# A minibinder against a YbjN domain-containing protein

The starting design was a 63-residue, three-helix minibinder that lay across the strands of its target, a YbjN domain-containing protein from Haematospirillum.

Starting design: MKKSSDRFTTFEELAEKGDSTARENLQIFDAFGERLEKIEEIYEILKKKFGDRARIITLTLFF

Target: MPAIAADEPFTEDSIDHPINRIERLATRNAWIFERRSETEAAVQIPGQWGSWCLYLVLARELDVLHLSCTFDMKIPDDAKERVLELLVLLNERCWIGHFTIWLDEGIPMFRHTLLAPELTVTDNTVEDMIDIAVAECERVFPAFRFVLEEGMDARRAIDACLFDVAGAA

Modelled complex:
Amino acid sequence: MPAIAADEPFTEDSIDHPINRIERLATRNAWIFERRSETEAAVQIPGQWGSWCLYLVLARELDVLHLSCTFDMKIPDDAKERVLELLVLLNERCWIGHFTIWLDEGIPMFRHTLLAPELTVTDNTVEDMIDIAVAECERVFPAFRFVLEEGMDARRAIDACLFDVAGAA
Amino acid sequence: MKKSSDRFTTFEELAEKGDSTARENLQIFDAFGERLEKIEEIYEILKKKFGDRARIITLTLFF
Repeated sequence: MPAIAADEPFTEDSIDHPINRIERLATRNAWIFERRSETEAAVQIPGQWGSWCLYLVLARELDVLHLSCTFDMKIPDDAKERVLELLVLLNERCWIGHFTIWLDEGIPMFRHTLLAPELTVTDNTVEDMIDIAVAECERVFPAFRFVLEEGMDARRAIDACLFDVAGAA
Repeated sequence: MKKSSDRFTTFEELAEKGDSTARENLQIFDAFGERLEKIEEIYEILKKKFGDRARIITLTLFF
């Protein structure tokens, strides 16, 4: 683990800057990447069910690194209550991050915020945040499809999703 | 897919070529940016009123 960058704050001009770490990861993996500001970046990562779009924010004054991973789907108004039940059941199993709906946009997403007061964020930590978000979204995406497209009950959708993954392994 | 040593493929480049998913994602990024700007404005107001507690209040409300 590289040493904490010796009391240096997060800056865009440092190789240790969290957004620069994400940029390097995207370059190595040939991911779609866009820097939206000094402290905000988006990356698109391919997955089994399509691609995952991640938005990363270094909220410098709040000392947090925030990640939102959005699903490429919209939740229709008449399905929102059933999806709320799904969210409760999914989140019961989450130890890191959580699933929610961005209600204004109708988009499901996974969110994770790392508190980093006066701490450096390593390459491994940034990679783990991204990897966990993609893995969690990959694992649960079929349950959203079962509920939305097949009208499946949320508990059965999760059981089918988790059992299928366990059976495949 | 071949890796480019100098350049990323960006969402804006894809949207210019007609990729509708990229256009939707760019709108989502704008919405994230607008939300963050509002959070920062609220944080500055809270900081003036609550001092050091403003950080925790802002985090628990918005993050």

The binder's opening loop and first helix followed target residues Ile32 to Glu34. Its second helix crossed the sheet around target Tyr55, and its third helix and tail lay by target Leu62 and Val64. All structures and effects described here are model predictions, plausible but untested by experiment.

Each variant was made from the current lead, initially the starting design. Mutated residues are always the binder's, and their partners the target's.

## 1. Asp30Asn, Phe32Ala, Glu44Lys

In the second helix, Asp30 formed a salt bridge with target Arg36, Phe32 rested on Tyr55, Ser68, Thr70 and Trp102, and Glu44 sat near Glu61. Predicted affinity fell. Asn30 managed a hydrogen bond to Arg36, Ala32 reached only Tyr55, and Lys44 grazed Glu61. Lost packing and charge pairing probably outweighed any relief from repulsion.

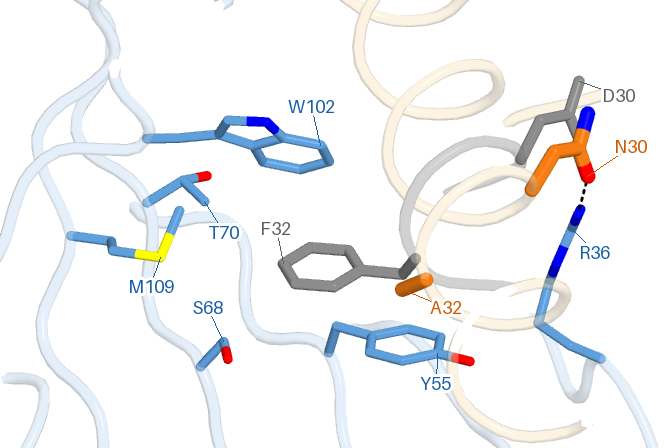
Phe32Ala and Asp30Asn, with old side chains gray, new ones orange, and target residues including Arg36, Tyr55 and Trp102 blue. Each close-up shows one of several predicted models, with close polar atoms joined by dashes; the discussion ignores those that don't recur across predictions.

## 2. Leu36Ala, Leu59Asp

Leu36 lay against target Glu40 and Val57, and Leu59, in the third helix, against Leu62 and Val64. The calculation disfavored the pair. Both replacements scarcely reached those partners, suggesting that these patches needed more nonpolar bulk.

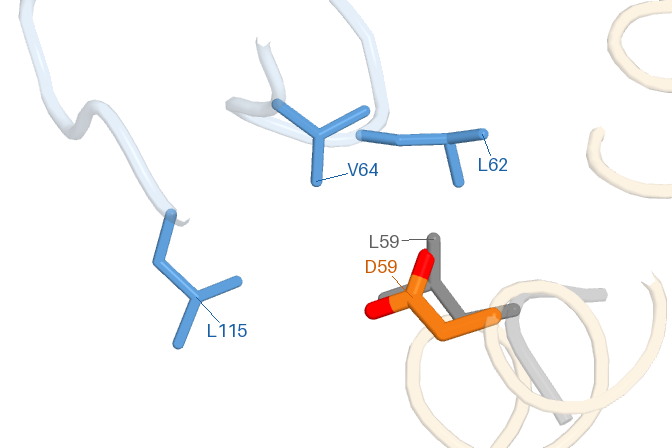
Leu59Asp beside target Leu62, Val64 and Leu115.

## 3. Thr9Phe, Leu59Ile

Loop residue Thr9 touched target Ile32 and shared a backbone hydrogen bond with Phe33, while Leu59 covered Leu62 and Val64. Predicted affinity was essentially unchanged, and the current lead stayed. Phe9 kept only the backbone bond, and Ile59 added Leu115, apparently a conservative exchange.

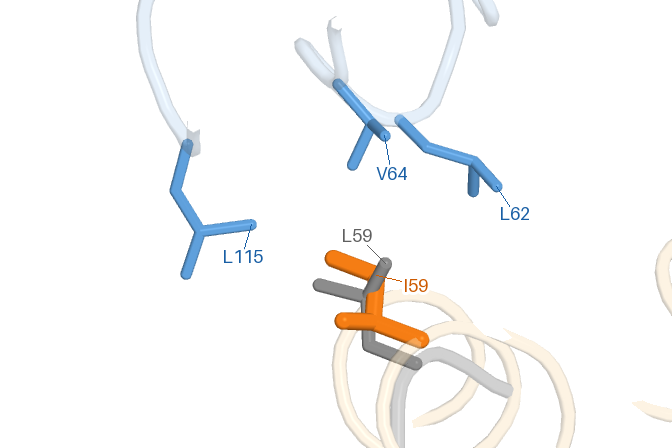
Leu59Ile beside target Leu62, Val64 and Leu115.

## 4. Tyr43Phe, Phe62Trp

Tyr43, in the second helix, leaned on target Glu61 and Leu62, and the backbone of Phe62 hydrogen-bonded to Arg111. The predicted effect was negative. Phe43 kept both partners, but Trp62 found no lasting contact, and binder Phe63 lost target Leu62. The larger ring may have disturbed the tail.

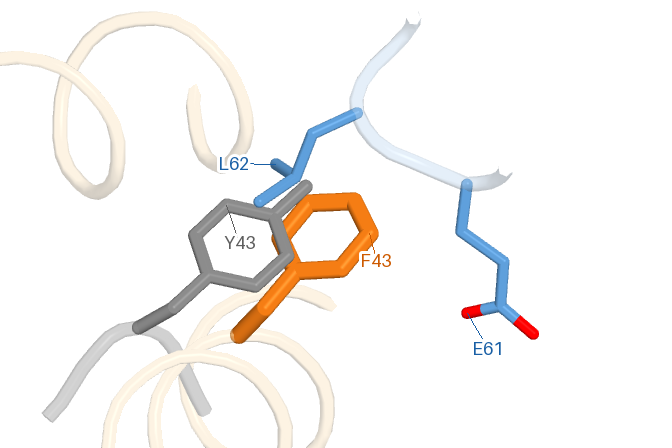
Tyr43Phe with target Glu61 and Leu62.

## 5. Lys3Arg, Phe8Pro, Glu24Phe

In the opening loop, Lys3 had no stable partner, while Phe8 touched target Glu23, Ala26, Thr27 and Phe33. Binder Glu24 sat near target Asp72. The predicted effect was neutral, and nothing was kept. Arg3 and Pro8 made no lasting contacts, but Phe24 settled against Asp72 and Ile107, so gains and losses may have cancelled.

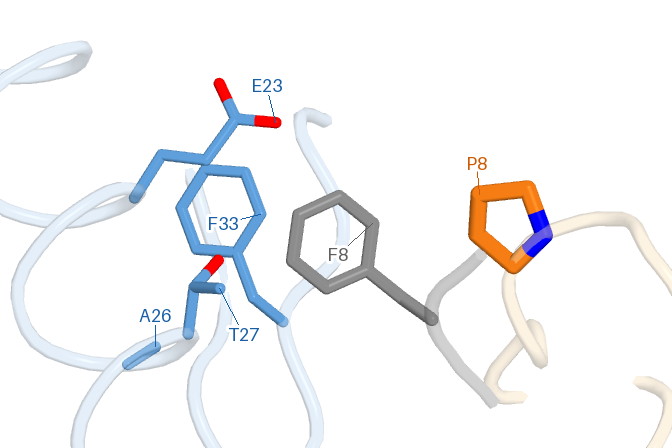
Phe8Pro with target Glu23, Ala26, Thr27 and Phe33.

## 6. Phe8Pro, Tyr43His

Phe8 again began on the target's helix and Phe33, and Tyr43 on Glu61 and Leu62. Predicted affinity rose, making this the current lead. Pro8 retained Thr27 and Phe33, His43 retained Leu62, and binder Phe11 gained target Phe33. Proline may have stiffened the loop, but the contacts offered no clear explanation, and neither mutation was tested alone.

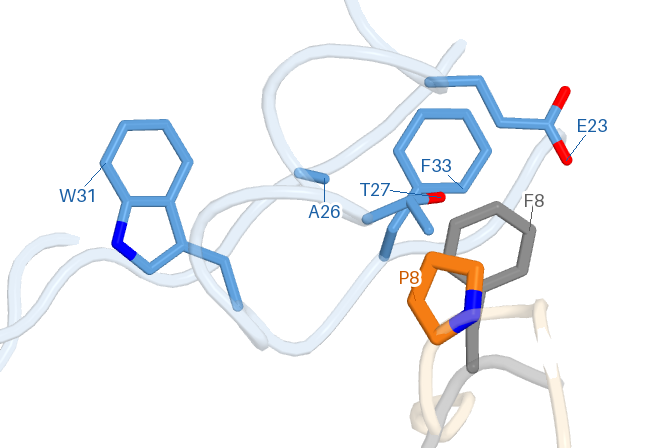
Phe8Pro with target Glu23, Ala26, Thr27, Trp31 and Phe33.

## 7. Leu26Val, Ala31Met

In the second helix, Leu26 skimmed target Glu34 and Arg36, and Ala31 touched Trp102. The calculation showed no real preference, so the current lead stood. Val26 remained peripheral and Met31 added Glu105, seemingly to little effect.

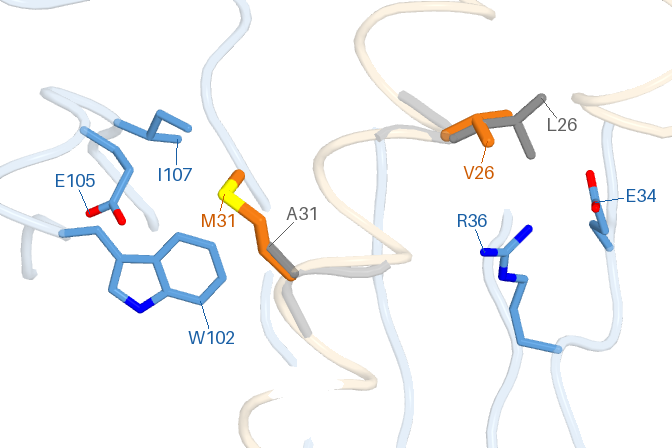
Ala31Met and Leu26Val with target Glu34, Arg36, Trp102 and Glu105.

## 8. Leu26Val, Phe32Trp, Phe63Asn

Leu26 was peripheral, Phe32 occupied the patch around target Tyr55, and the terminal Phe63 lay on Leu62, Val64, His66 and Thr113. Predicted affinity fell sharply. Trp32 traded Thr70 for His66, while Asn63 lost all its packing and a backbone bond to Thr113. The loosened tail was a plausible cause, though crowding at position 32 could have contributed.

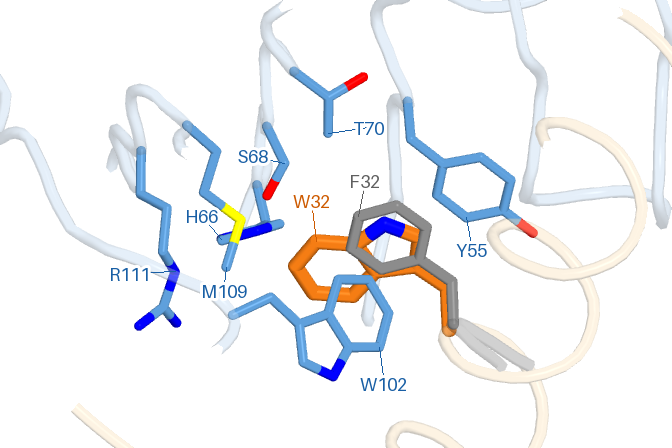
Phe32Trp among target Tyr55, His66, Ser68, Thr70 and Trp102.

## 9. Phe11Arg, Phe32Leu

Phe11, in the first helix, nestled among target Ile32, Phe33, Glu34, Ala42, Val43, Gln44 and Cys53, and Phe32 covered the Tyr55 patch. The calculation strongly disfavored this variant and could not place it reliably. Removing both rings, while putting a charge into a largely nonpolar site, probably cost two anchors.

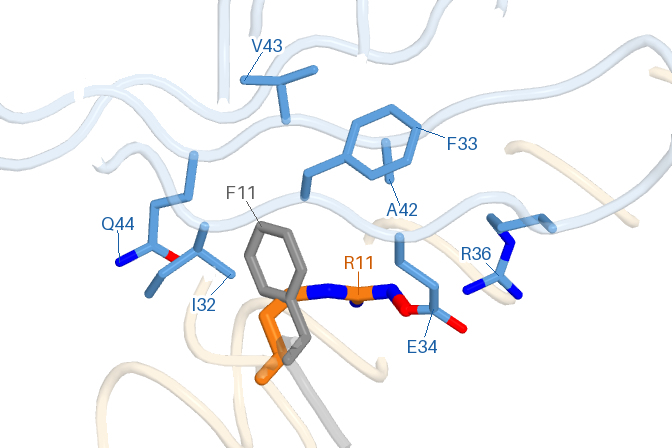
Phe11Arg with target Ile32, Glu34, Ala42 and Gln44.

## 10. Phe11Ile, Glu44Arg

Phe11 filled that same site, and Glu44 faced the like charge of target Glu61. Predicted affinity fell. Ile11 held only Ile32, Glu34 and Ala42, suggesting that it was too small. Arg44 found no partner, and binder Lys47 lost its salt bridge to Glu61.

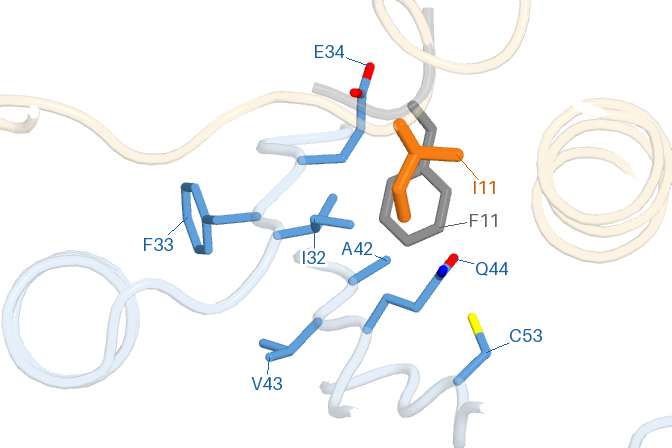
Phe11Ile with target Ile32, Ala42, Val43, Gln44 and Cys53.

## 11. Pro8Met, Phe11Arg

Pro8 touched target Thr27 and Phe33, next to the site that held Phe11. The predicted effect was strongly negative. Met8 shifted to Ala30, and Arg11 paired with Glu34 but packed only against Ile32. Backbone bonds from binder Thr9 and Glu12 vanished, so the salt bridge was apparently poor compensation.

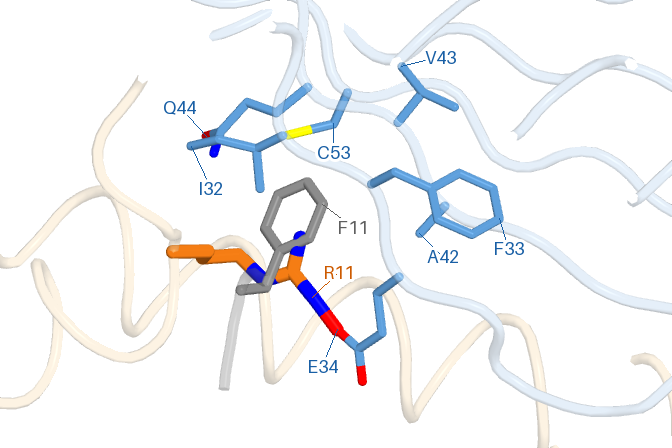
Phe11Arg with target Ile32, Phe33, Glu34 and Cys53.

## 12. Leu26Glu, Phe63Tyr

Leu26 brushed target Glu34 and Arg36, and Phe63 spanned Leu62, Val64, His66 and Thr113. The calculation disfavored the combination. Glu26 paired with Arg36 but also approached Glu34, probably offsetting attraction with repulsion. Tyr63 kept its backbone bond to Thr113 but lost the packing there, and binder Pro8 lost its contacts.

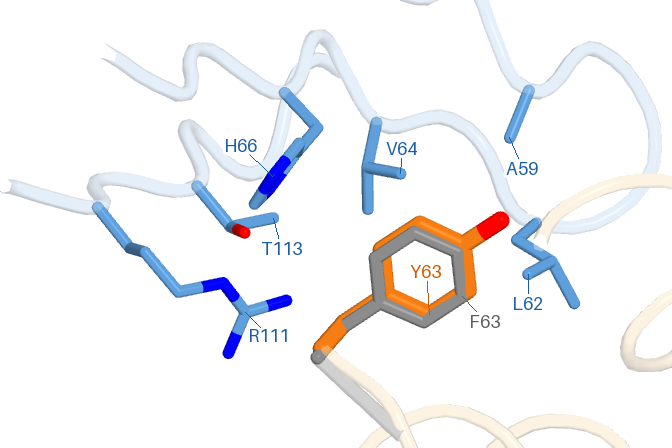
Phe63Tyr with target Leu62, Val64, His66 and Thr113.

## 13. Phe11Tyr, Leu26Gln, Arg55Val

Phe11 sat by target Ala42 and Cys53, Leu26 grazed Glu34 and Arg36, and Arg55, in the third helix, lay against Leu62 and hydrogen-bonded to its backbone. Predicted affinity fell steeply, and no dependable arrangement emerged. A buried hydroxyl or the loss of Arg55 might have been responsible, but there were no contacts to judge by.

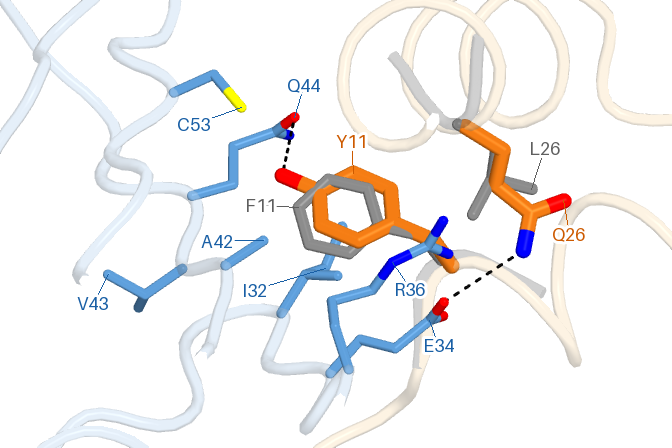
Phe11Tyr and Leu26Gln with target Ile32, Glu34, Arg36 and Cys53.

## 14. Phe11Asp, Phe32His, Phe63Leu

These phenylalanines covered the patches around target Ala42, Tyr55 and Val64, respectively. The predicted effect was large and negative, and the binder's position became uncertain. Charged, polar or smaller replacements presumably could not reproduce the rings' packing.

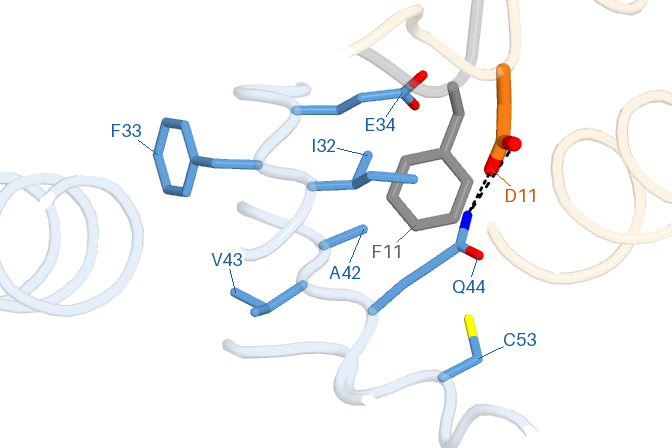
Phe11Asp with target Ile32, Glu34, Ala42 and Cys53.

## 15. Gly33Arg, Arg35Trp, Phe62Gln

Gly33 hardly reached target Glu40 and Tyr55, Arg35 sat near Arg111, and Phe62's backbone bonded to that same arginine. This variant was disfavored by the calculation. Arg33 paired with Glu40 and bonded to Arg36's backbone, but approached its positive charge. Trp35 made only glancing contacts and Gln62 no steady ones, so repulsion and lost contacts may have outweighed the gains.

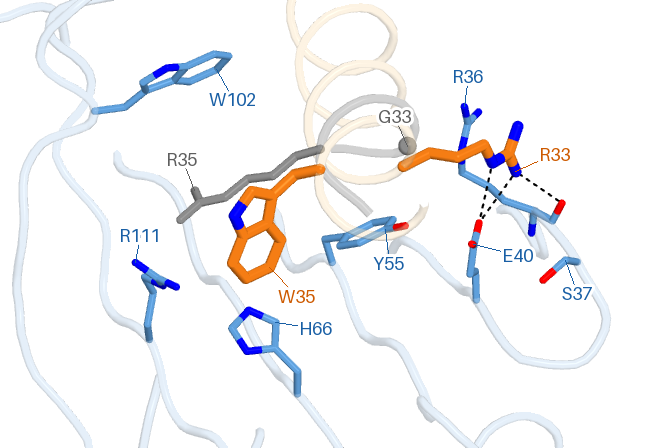
Gly33Arg and Arg35Trp with target Arg36, Glu40, His66 and Arg111.

## 16. Ile28Val, Leu59Glu

Ile28, in the second helix, touched target Ile107, and Leu59 covered Leu62 and Val64. Predicted affinity fell. Val28 only skimmed the surface, Glu59 traded Leu62 for Leu115, and the binder's last two residues lost their backbone bonds. As with aspartate earlier, a charge probably suited this nonpolar patch poorly.

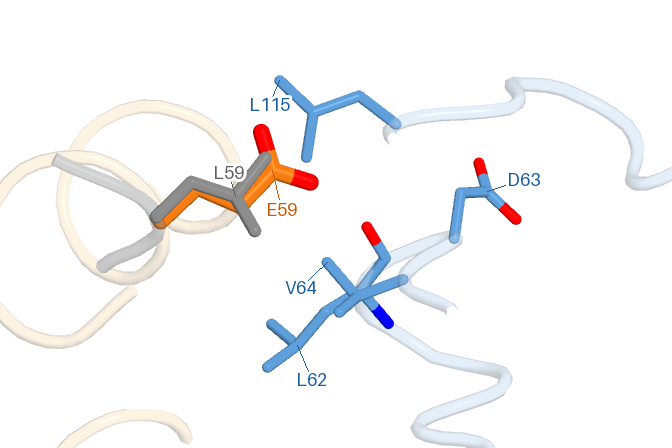
Leu59Glu with target Leu62, Asp63, Val64 and Leu115.

## 17. Asp6Gly, Glu12Thr, Arg35Glu

Asp6 grazed target Thr27. Glu12, in the first helix, paired with Arg36 but pressed against Glu34, and Arg35 faced Arg111. The calculation favored this variant, which became the current lead. Gly6 stayed marginal, Thr12 gave up Arg36 but added a hydrogen bond to Glu34, and Glu35 formed a salt bridge with Arg111. Turning repulsions into attractions likely outweighed the backbone bonds lost at the tail.

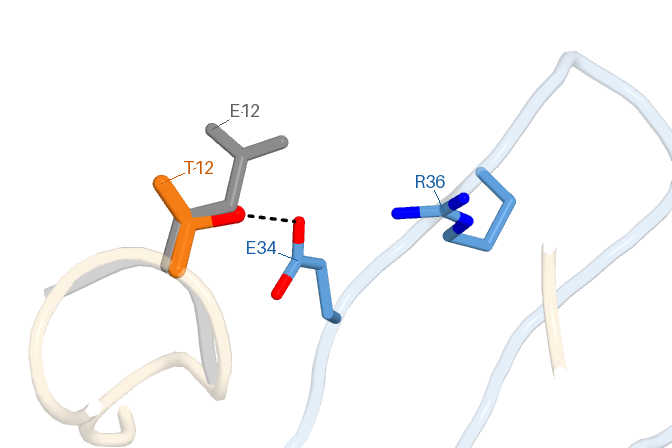
Glu12Thr with target Glu34 and Arg36.

## 18. Ala31Arg, Leu36Phe

Ala31 touched target Trp102, and Leu36 lay on Glu40 and Val57. Predicted affinity rose, and both mutations were kept. Arg31 held Trp102 and added a salt bridge to Asp104, Phe36 extended to Ala59, and binder Glu35 also engaged Trp102. Both larger side chains may have helped by reaching further without giving up existing partners.

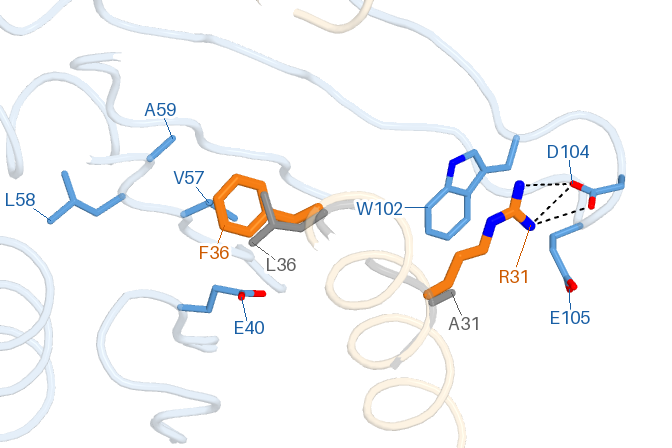
Leu36Phe and Ala31Arg with target Glu40, Val57, Ala59, Trp102 and Asp104.

## What this target wants from a binder

Variant 18 was the best design, with predicted affinity far above the start and a confidently modelled interface. It carried Asp6Gly, Phe8Pro, Glu12Thr, Ala31Arg, Arg35Glu, Leu36Phe and Tyr43His.

Final design: MKKSSGRPTTFTELAEKGDSTARENLQIFDRFGEEFEKIEEIHEILKKKFGDRARIITLTLFF

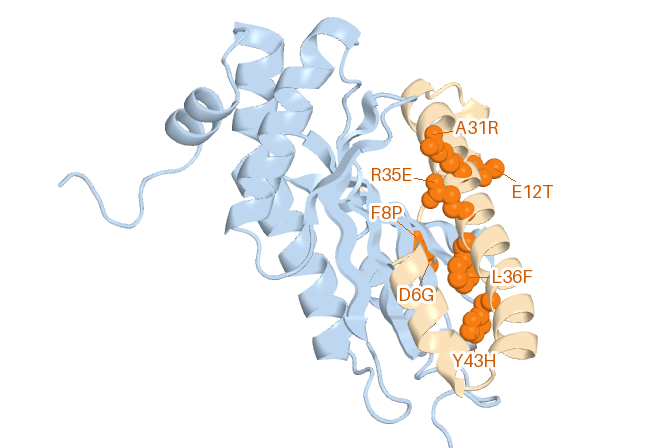
The final complex, with the target pale blue, the binder pale orange, and side chains that differ from the start as orange spheres.

The predictions favored phenylalanine at binder positions 11, 32 and 63, supported by nonpolar bulk at 36 and leucine or isoleucine at 59. Around that core, they favored matched polar partners: binder Thr12 with target Glu34, binder Glu35 with target Arg111, and binder Arg31 with target Asp104. Because mutations always came in groups, each individual preference remains an inference.

The predictions argued against replacing the three anchoring rings, even with other aromatics, and against placing an acid at position 59 or disturbing the backbone bonds to target Phe33 and Glu34. New salt bridges were favored when the core packing survived and no like charge lay close by.